# Mutations in a minibinder against the Big-1 domain of intimin

A phenylalanine at the very end of the target chain was the landmark of this site, lying against the binder's first helix, its third helix and a loop. The target was the Big-1 domain of intimin from Escherichia coli O157:H7, and the binder was a 93-residue minibinder. All structures and outcomes here came from computation, and no affinity was measured.

Target sequence: VTDFTADKTSAKADNADTITYTATVKKNGVAQANVPVSFNIVSGTATLGANSAKTDANGKATVTLKSSTPGQVVVSAKTAEMTSALNASAVIFF

Starting binder: MSPELAKKMEQILKGAKEFDKKEQKRAKKAKGNPEESEAVIKQYEDQITGFQKALNEVENGESSFSSKDVEDFLKYLIELLKKMLAKAKKILQ

At the start, binder helix 1 covered target Pro70, Gly71 and that phenylalanine, Phe94. Helix 2 formed hydrogen bonds to target Thr9, Ser43, Gln72, Asn87 and Ser89. Each step was made on the best design so far, called the working design, and compared with it. All mutations were in the binder.

## Step 1: Leu81Tyr

Leu81Tyr, in helix 3, made the modelled interaction far stronger. The leucine had no lasting contact with the target, and the tyrosine only grazed target Gln72. Elsewhere, binder Thr49 settled against target Ser89, and binder Phe73 against target Phe94. The ring's own contact seemed too light to explain the gain, so it may have helped by adjusting how the helices sat. Tyr81 was carried forward.

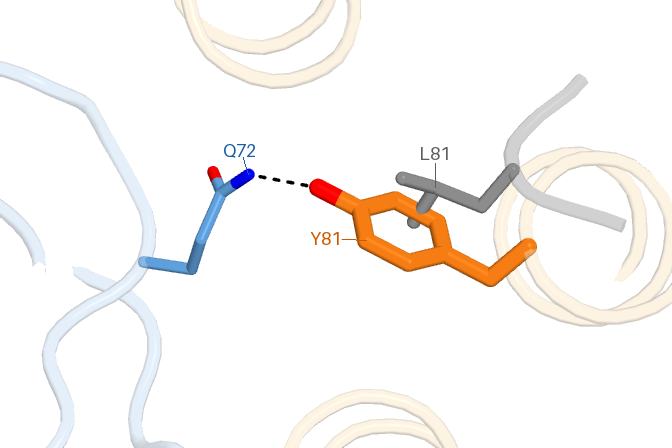
Leu81Tyr beside target Gln72, with the old side chain in gray, the new one in orange and the target in blue. In every panel, a dashed line is a polar contact in that particular model; some don't hold up in repeat predictions, and the text doesn't count them.

## Step 2: Gln11Tyr and Ala54Asn

Gln11Tyr with Ala54Asn left the ranking about level. In helix 1, the tyrosine rested on target Pro70, as the glutamine had. In helix 2, the alanine had only brushed target Thr9, Ser10 and Ile92, whereas the asparagine lay against Thr9 and hydrogen-bonded to its backbone. Binder Lys8 gained a bond to the backbone of target Phe94, but binder Gln47 and Val70 lost their packing against target Gln72 and Phe94, respectively. Gains and losses may have cancelled, and neither mutation was kept.

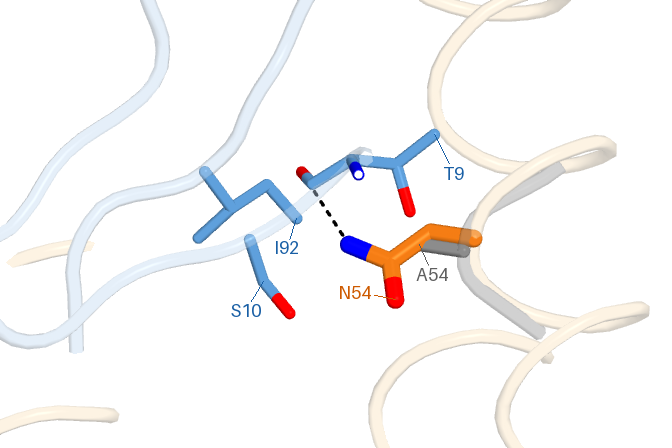
Ala54Asn with target Thr9, Ser10 and Ile92.

## Step 3: Gln11Tyr and Thr49Lys

The variant with Gln11Tyr and Thr49Lys was predicted to bind far worse. Binder Gln11 had lain against target Pro70 and binder Thr49 against target Ser89, but the new binder could not be placed reliably. Since Tyr11 had been tolerated in step 2, suspicion fell on the long, charged lysine replacing a compact threonine in helix 2, although it was not tested alone. The pair was dropped.

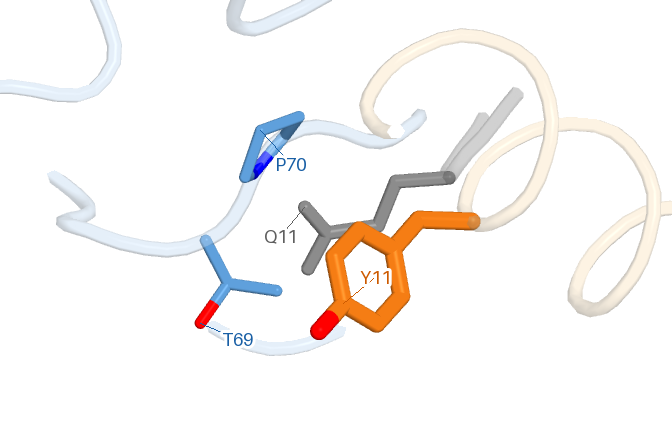
Gln11Tyr with target Thr69 and Pro70.

## Step 4: Ser64Glu

Ser64Glu had a slightly positive predicted effect. This loop serine had made no persistent target contact, while the glutamate formed a salt bridge with target Lys12. It also came close to the like-charged target Asp17, which may have limited the benefit. Glu64 joined the working design.

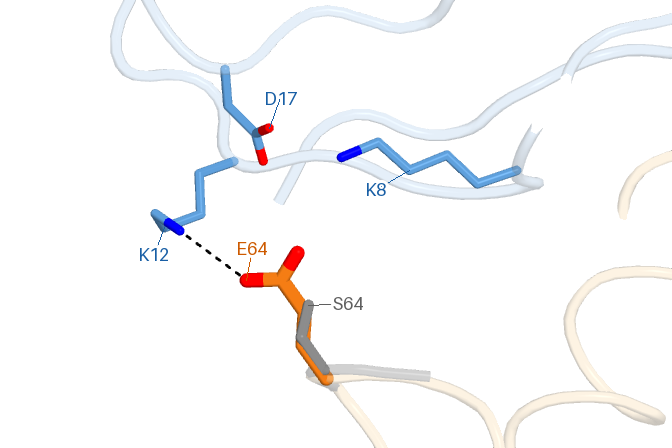
Ser64Glu with target Lys8, Lys12 and Asp17.

## Step 5: Glu64Asp

Glu64Asp ranked lower than the working design. The salt bridge to target Lys12 disappeared, while the negative charge stayed near target Asp17. Aspartate is one methylene shorter than glutamate, so it probably bore the repulsion without reaching the lysine. Glu64 stayed.

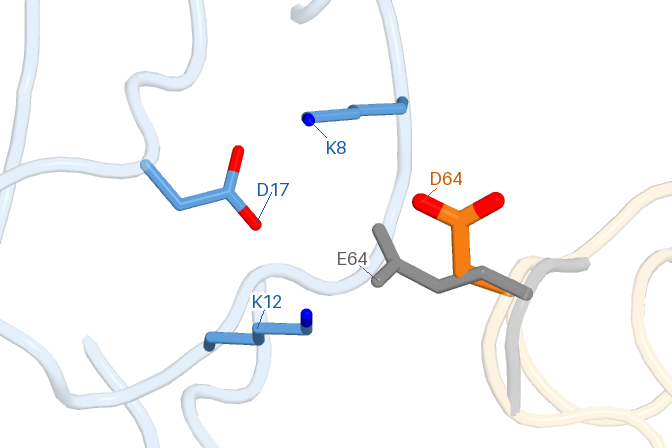
Glu64Asp with target Lys8, Lys12 and Asp17.

## Step 6: Gln11Trp

Gln11Trp slightly underperformed in silico. The tryptophan kept the glutamine's contact with target Pro70 and extended to target Thr69, and binder Glu57 gained a hydrogen bond to the backbone of target Thr9. These added contacts did not explain the small decline. Gln11 was retained.

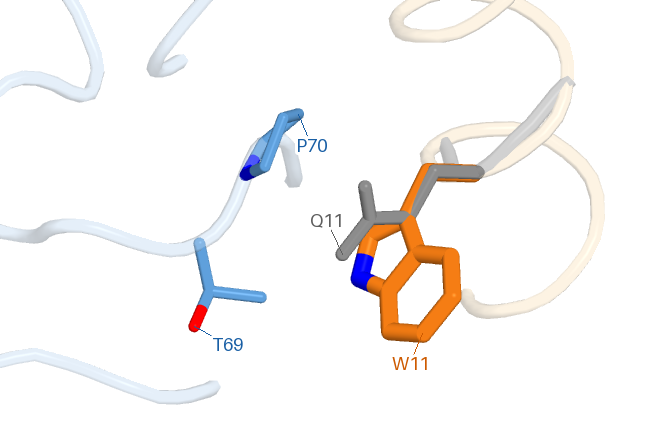
Gln11Trp with target Thr69 and Pro70.

## Step 7: Ala39Lys and Asp46Ala

Ala39Lys and Asp46Ala, both in helix 2, made no appreciable difference to predicted binding. Ala39 had lacked a stable target contact, and the lysine merely skimmed target Ser84. Ala46 gave up the aspartate's hydrogen bond to target Asn87 for a nonpolar contact with target Val74, while its backbone stayed bonded to that of target Ala90. Binder Phe19 and Lys53 gained packing against target Ser43 and Ser89, respectively, and binder Phe73 left target Phe94. The exchange appeared even, and the working design was unchanged.

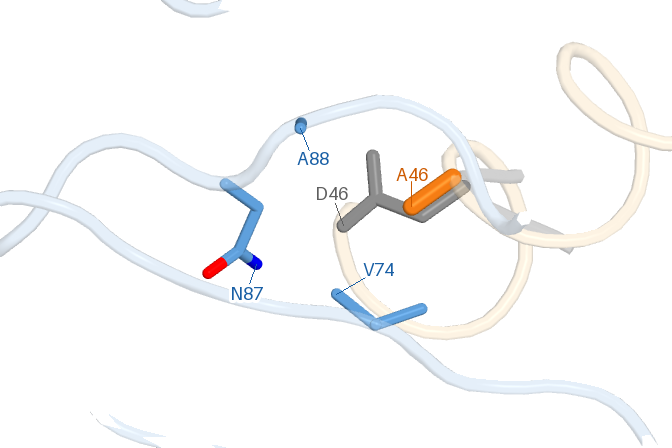
Asp46Ala with target Val74, Asn87 and Ala88.

## Step 8: Leu5Ile

With Leu5Ile, in helix 1, the modelled interaction got weaker. The leucine had lightly touched target Phe94, and the isoleucine held no regular contact. So faint a contact hardly accounted for the result. Isoleucine branches next to the backbone and may have suited the helix or its packing less well. The mutation was discarded.

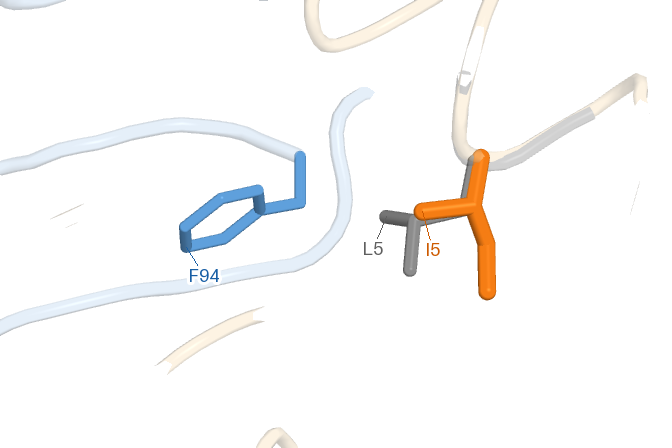
Leu5Ile with target Phe94.

## Step 9: Thr49Gln

The predicted effect of Thr49Gln was negative. The threonine's packing against target Ser89 gave way to a hydrogen bond from the glutamine, and binder Lys53 gained packing against the same serine. Together with step 3, this suggested that a compact side chain fitted here better than a long, flexible one, even one that could hydrogen-bond. Thr49 remained.

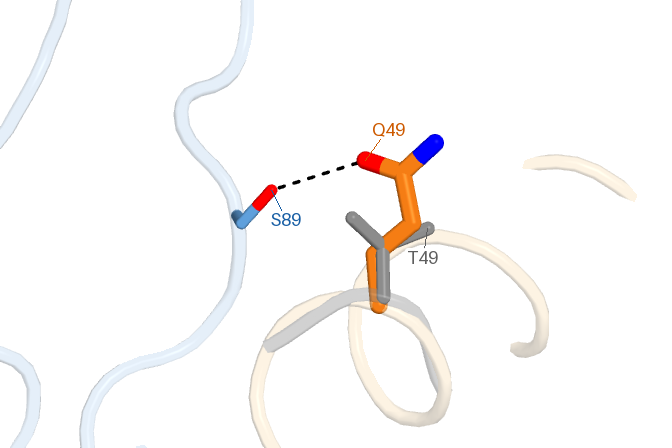
Thr49Gln with target Ser89.

## Step 10: Ile12Lys and Gln47Tyr

Combining Ile12Lys with Gln47Tyr gave a design that ranked far lower. In helix 1, the isoleucine had nestled against target Pro70, Gly71 and Phe94. The lysine lay along target Pro70, Ile92 and Phe94 and bonded to the backbone of Phe93. In helix 2, the glutamine had leaned on target Gln72, while the tyrosine covered target Ser43, Gln72, Val74 and Ala90 and hydrogen-bonded to the serine.

Binder Asp46, Lys53 and Leu77 also gained packing, though binder Phe73 lost target Phe94. Placing a charge in a largely nonpolar patch was a plausible cause of the fall, but this step did not separate the mutations. Neither was kept.

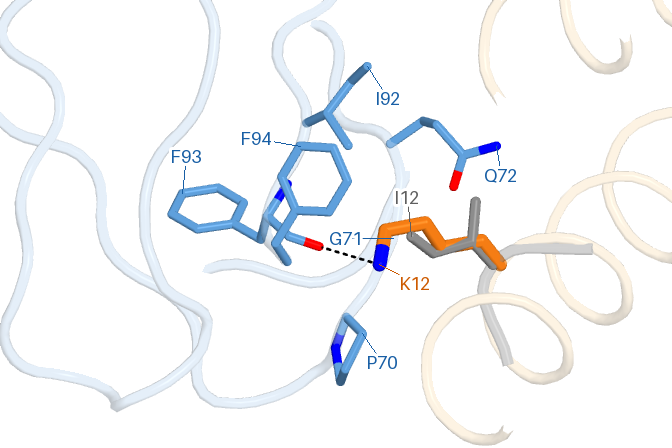
Ile12Lys with target Pro70, Gly71, Gln72, Ile92, Phe93 and Phe94.

## Step 11: Gly50Gln and Lys53Asp

Gly50Gln with Lys53Asp, both in helix 2, underperformed by a wide margin in silico. The glycine had sat just within reach of target Ser89 and Ala90, and the lysine had hydrogen-bonded to Ser89. The variant's placement was too uncertain for its contacts to be read. Glutamine may have crowded a close approach that glycine allowed, or the short, acidic aspartate may have been a poor substitute for lysine. Both were set aside.

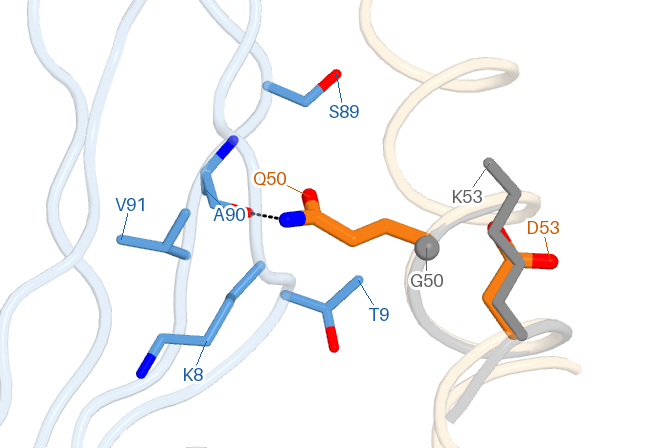
Gly50Gln and Lys53Asp, with the old binder overlaid on the new pose, near target Lys8, Thr9, Ser89, Ala90 and Val91.

## Step 12: Asp46Ala and Phe51Leu

Asp46Ala with Phe51Leu ranked slightly higher. Ala46 again lost the bond to target Asn87 and preserved the backbone bond to target Ala90. Further along helix 2, the leucine kept the phenylalanine's contact with target Gln72 but not with target Ile92. Binder Ile12 now reached Ile92, and binder Tyr81 closed against Gln72, so the smaller side chains may have let their neighbors settle. The credit belonged to the pair, and both were carried forward.

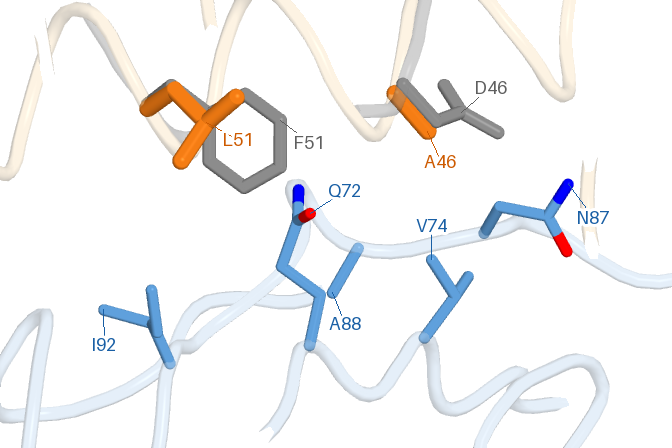
Asp46Ala and Phe51Leu with target Gln72, Val74, Asn87, Ala88 and Ile92.

## Step 13: Lys42Asn and Gln43Leu

With Lys42Asn and Gln43Leu, in helix 2, the design was predicted to bind better. The lysine had found no consistent partner on the target, whereas the asparagine hydrogen-bonded to target Asn87. The glutamine had only brushed target Val42, Ser43 and Asn87, whereas the leucine sat against target Val42 and Val74. Matching amide with amide and leucine with valines could each have helped. Both entered the working design.

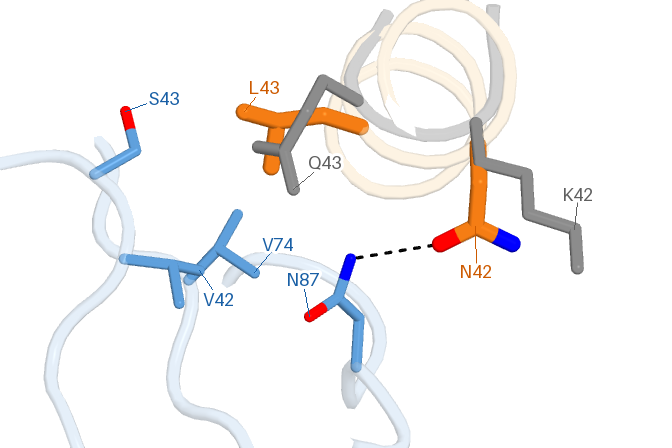
Lys42Asn and Gln43Leu with target Val42, Ser43, Val74 and Asn87.

## Step 14: Ala46Arg

Ala46Arg was essentially neutral in the prediction. The arginine preserved the alanine's contact with target Val74 and backbone bond to target Ala90, spread across target Asn87, Ala88 and Ser89, and hydrogen-bonded to Ser89. Binder Thr49 and Lys53 lost their hold on that serine, so the arginine seemed to replace existing contacts more than add to them. Ala46 stayed.

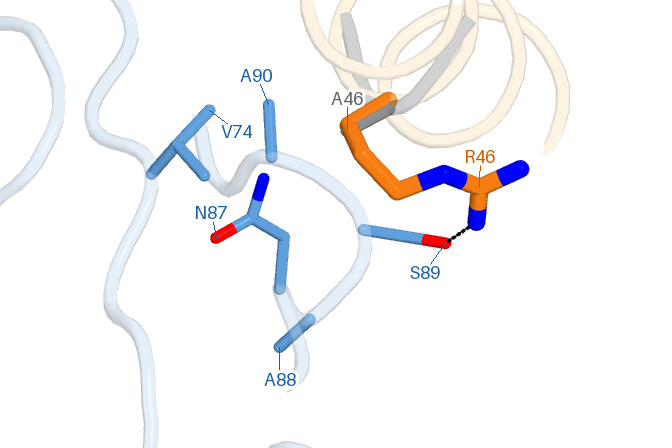
Ala46Arg with target Val74, Asn87, Ala88, Ser89 and Ala90.

## Step 15: Gln47Tyr

On its own, Gln47Tyr ranked about the same as the working design. The glutamine had hydrogen-bonded to target Ser43 and Gln72. The tyrosine kept the serine bond and covered both residues, along with target Val74 and Ala90. Binder Lys8 and Leu43 gained contacts, while binder Phe19 and Val70 lost theirs. This tolerance pointed to Ile12Lys as the likelier problem in step 10, although the surrounding sequence had since changed. Gln47 was retained.

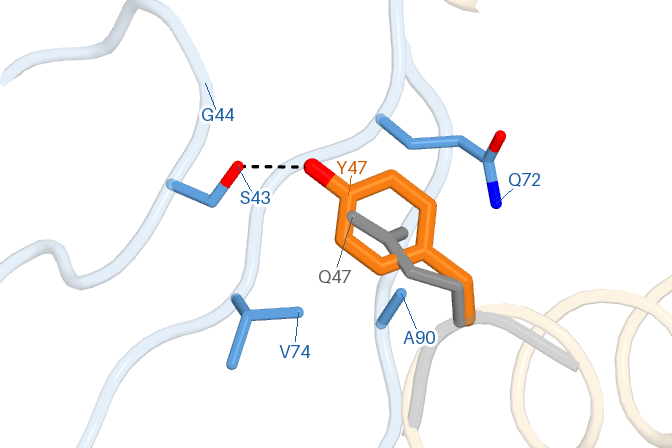
Gln47Tyr with target Ser43, Gly44, Gln72, Val74 and Ala90.

## Step 16: Ile12Ala

Ile12Ala left the modelled interaction about as strong as before. The isoleucine had fitted against target Pro70, Gly71, Ile92 and Phe94, and the alanine only grazed Pro70 and Gly71. The contacts did not explain why this loss cost so little. The position appeared to tolerate a smaller side chain more readily than a charged one. The mutation was not adopted.

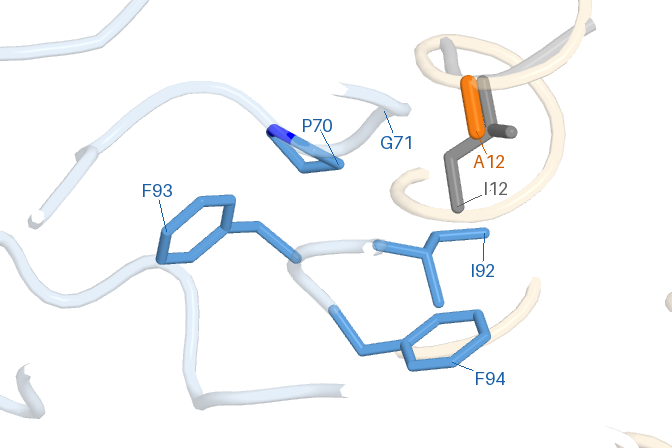
Ile12Ala with target Pro70, Gly71, Ile92, Phe93 and Phe94.

## The design with Lys42Asn, Gln43Leu, Asp46Ala, Phe51Leu, Ser64Glu and Leu81Tyr

The working design from step 13 was the best overall. It ranked far higher than the start, and its interface was predicted with confidence.

Final binder: MSPELAKKMEQILKGAKEFDKKEQKRAKKAKGNPEESEAVINLYEAQITGLQKALNEVENGESEFSSKDVEDFLKYLIELYKKMLAKAKKILQ

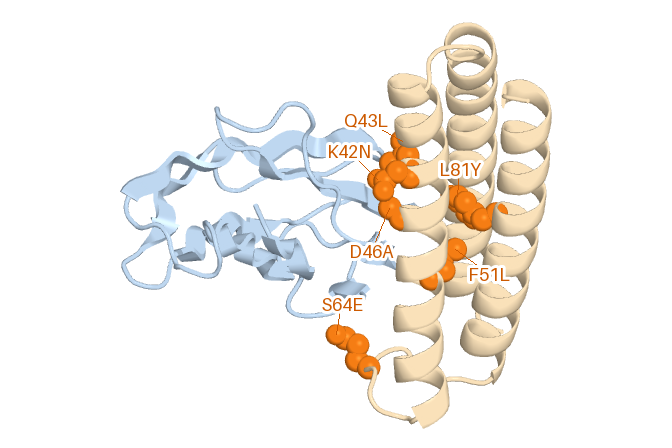
The whole final complex, with the target in pale blue, the binder in pale orange and the side chains that differ from the start as orange spheres.

## What the predictions favored

Around target Pro70, Ile92 and Phe94, the predictions favored a mostly nonpolar cover, supplied by binder Ile12, Phe65, Val70 and Phe73 and flanked by Lys8 and Gln11. Binder position 12 accepted alanine, while position 5 preferred leucine to isoleucine. Tyrosine at binder position 81, beside target Gln72, gave the largest predicted gain.

Along binder helix 2, the favored arrangement set Leu43 against the target's valines and used Asn42, Gln47, Lys53 and Glu57 for hydrogen bonds. It kept compact Thr49 and Gly50 near target Ser89, with leucine sufficient at position 51. Binder position 46 held its backbone bond to target Ala90 with every side chain tried. In the binder's loop, position 64 did best with glutamate, long enough to reach target Lys12.

The predictions argued against long side chains at binder position 49, aspartate at 64 and, mildly, tryptophan at 11. Lysine at 12 and the combination of Gly50Gln and Lys53Asp also looked best avoided, though that evidence came from paired mutations. Larger residues at binder positions 11, 46 and 47 touched more of the target without improving predicted binding.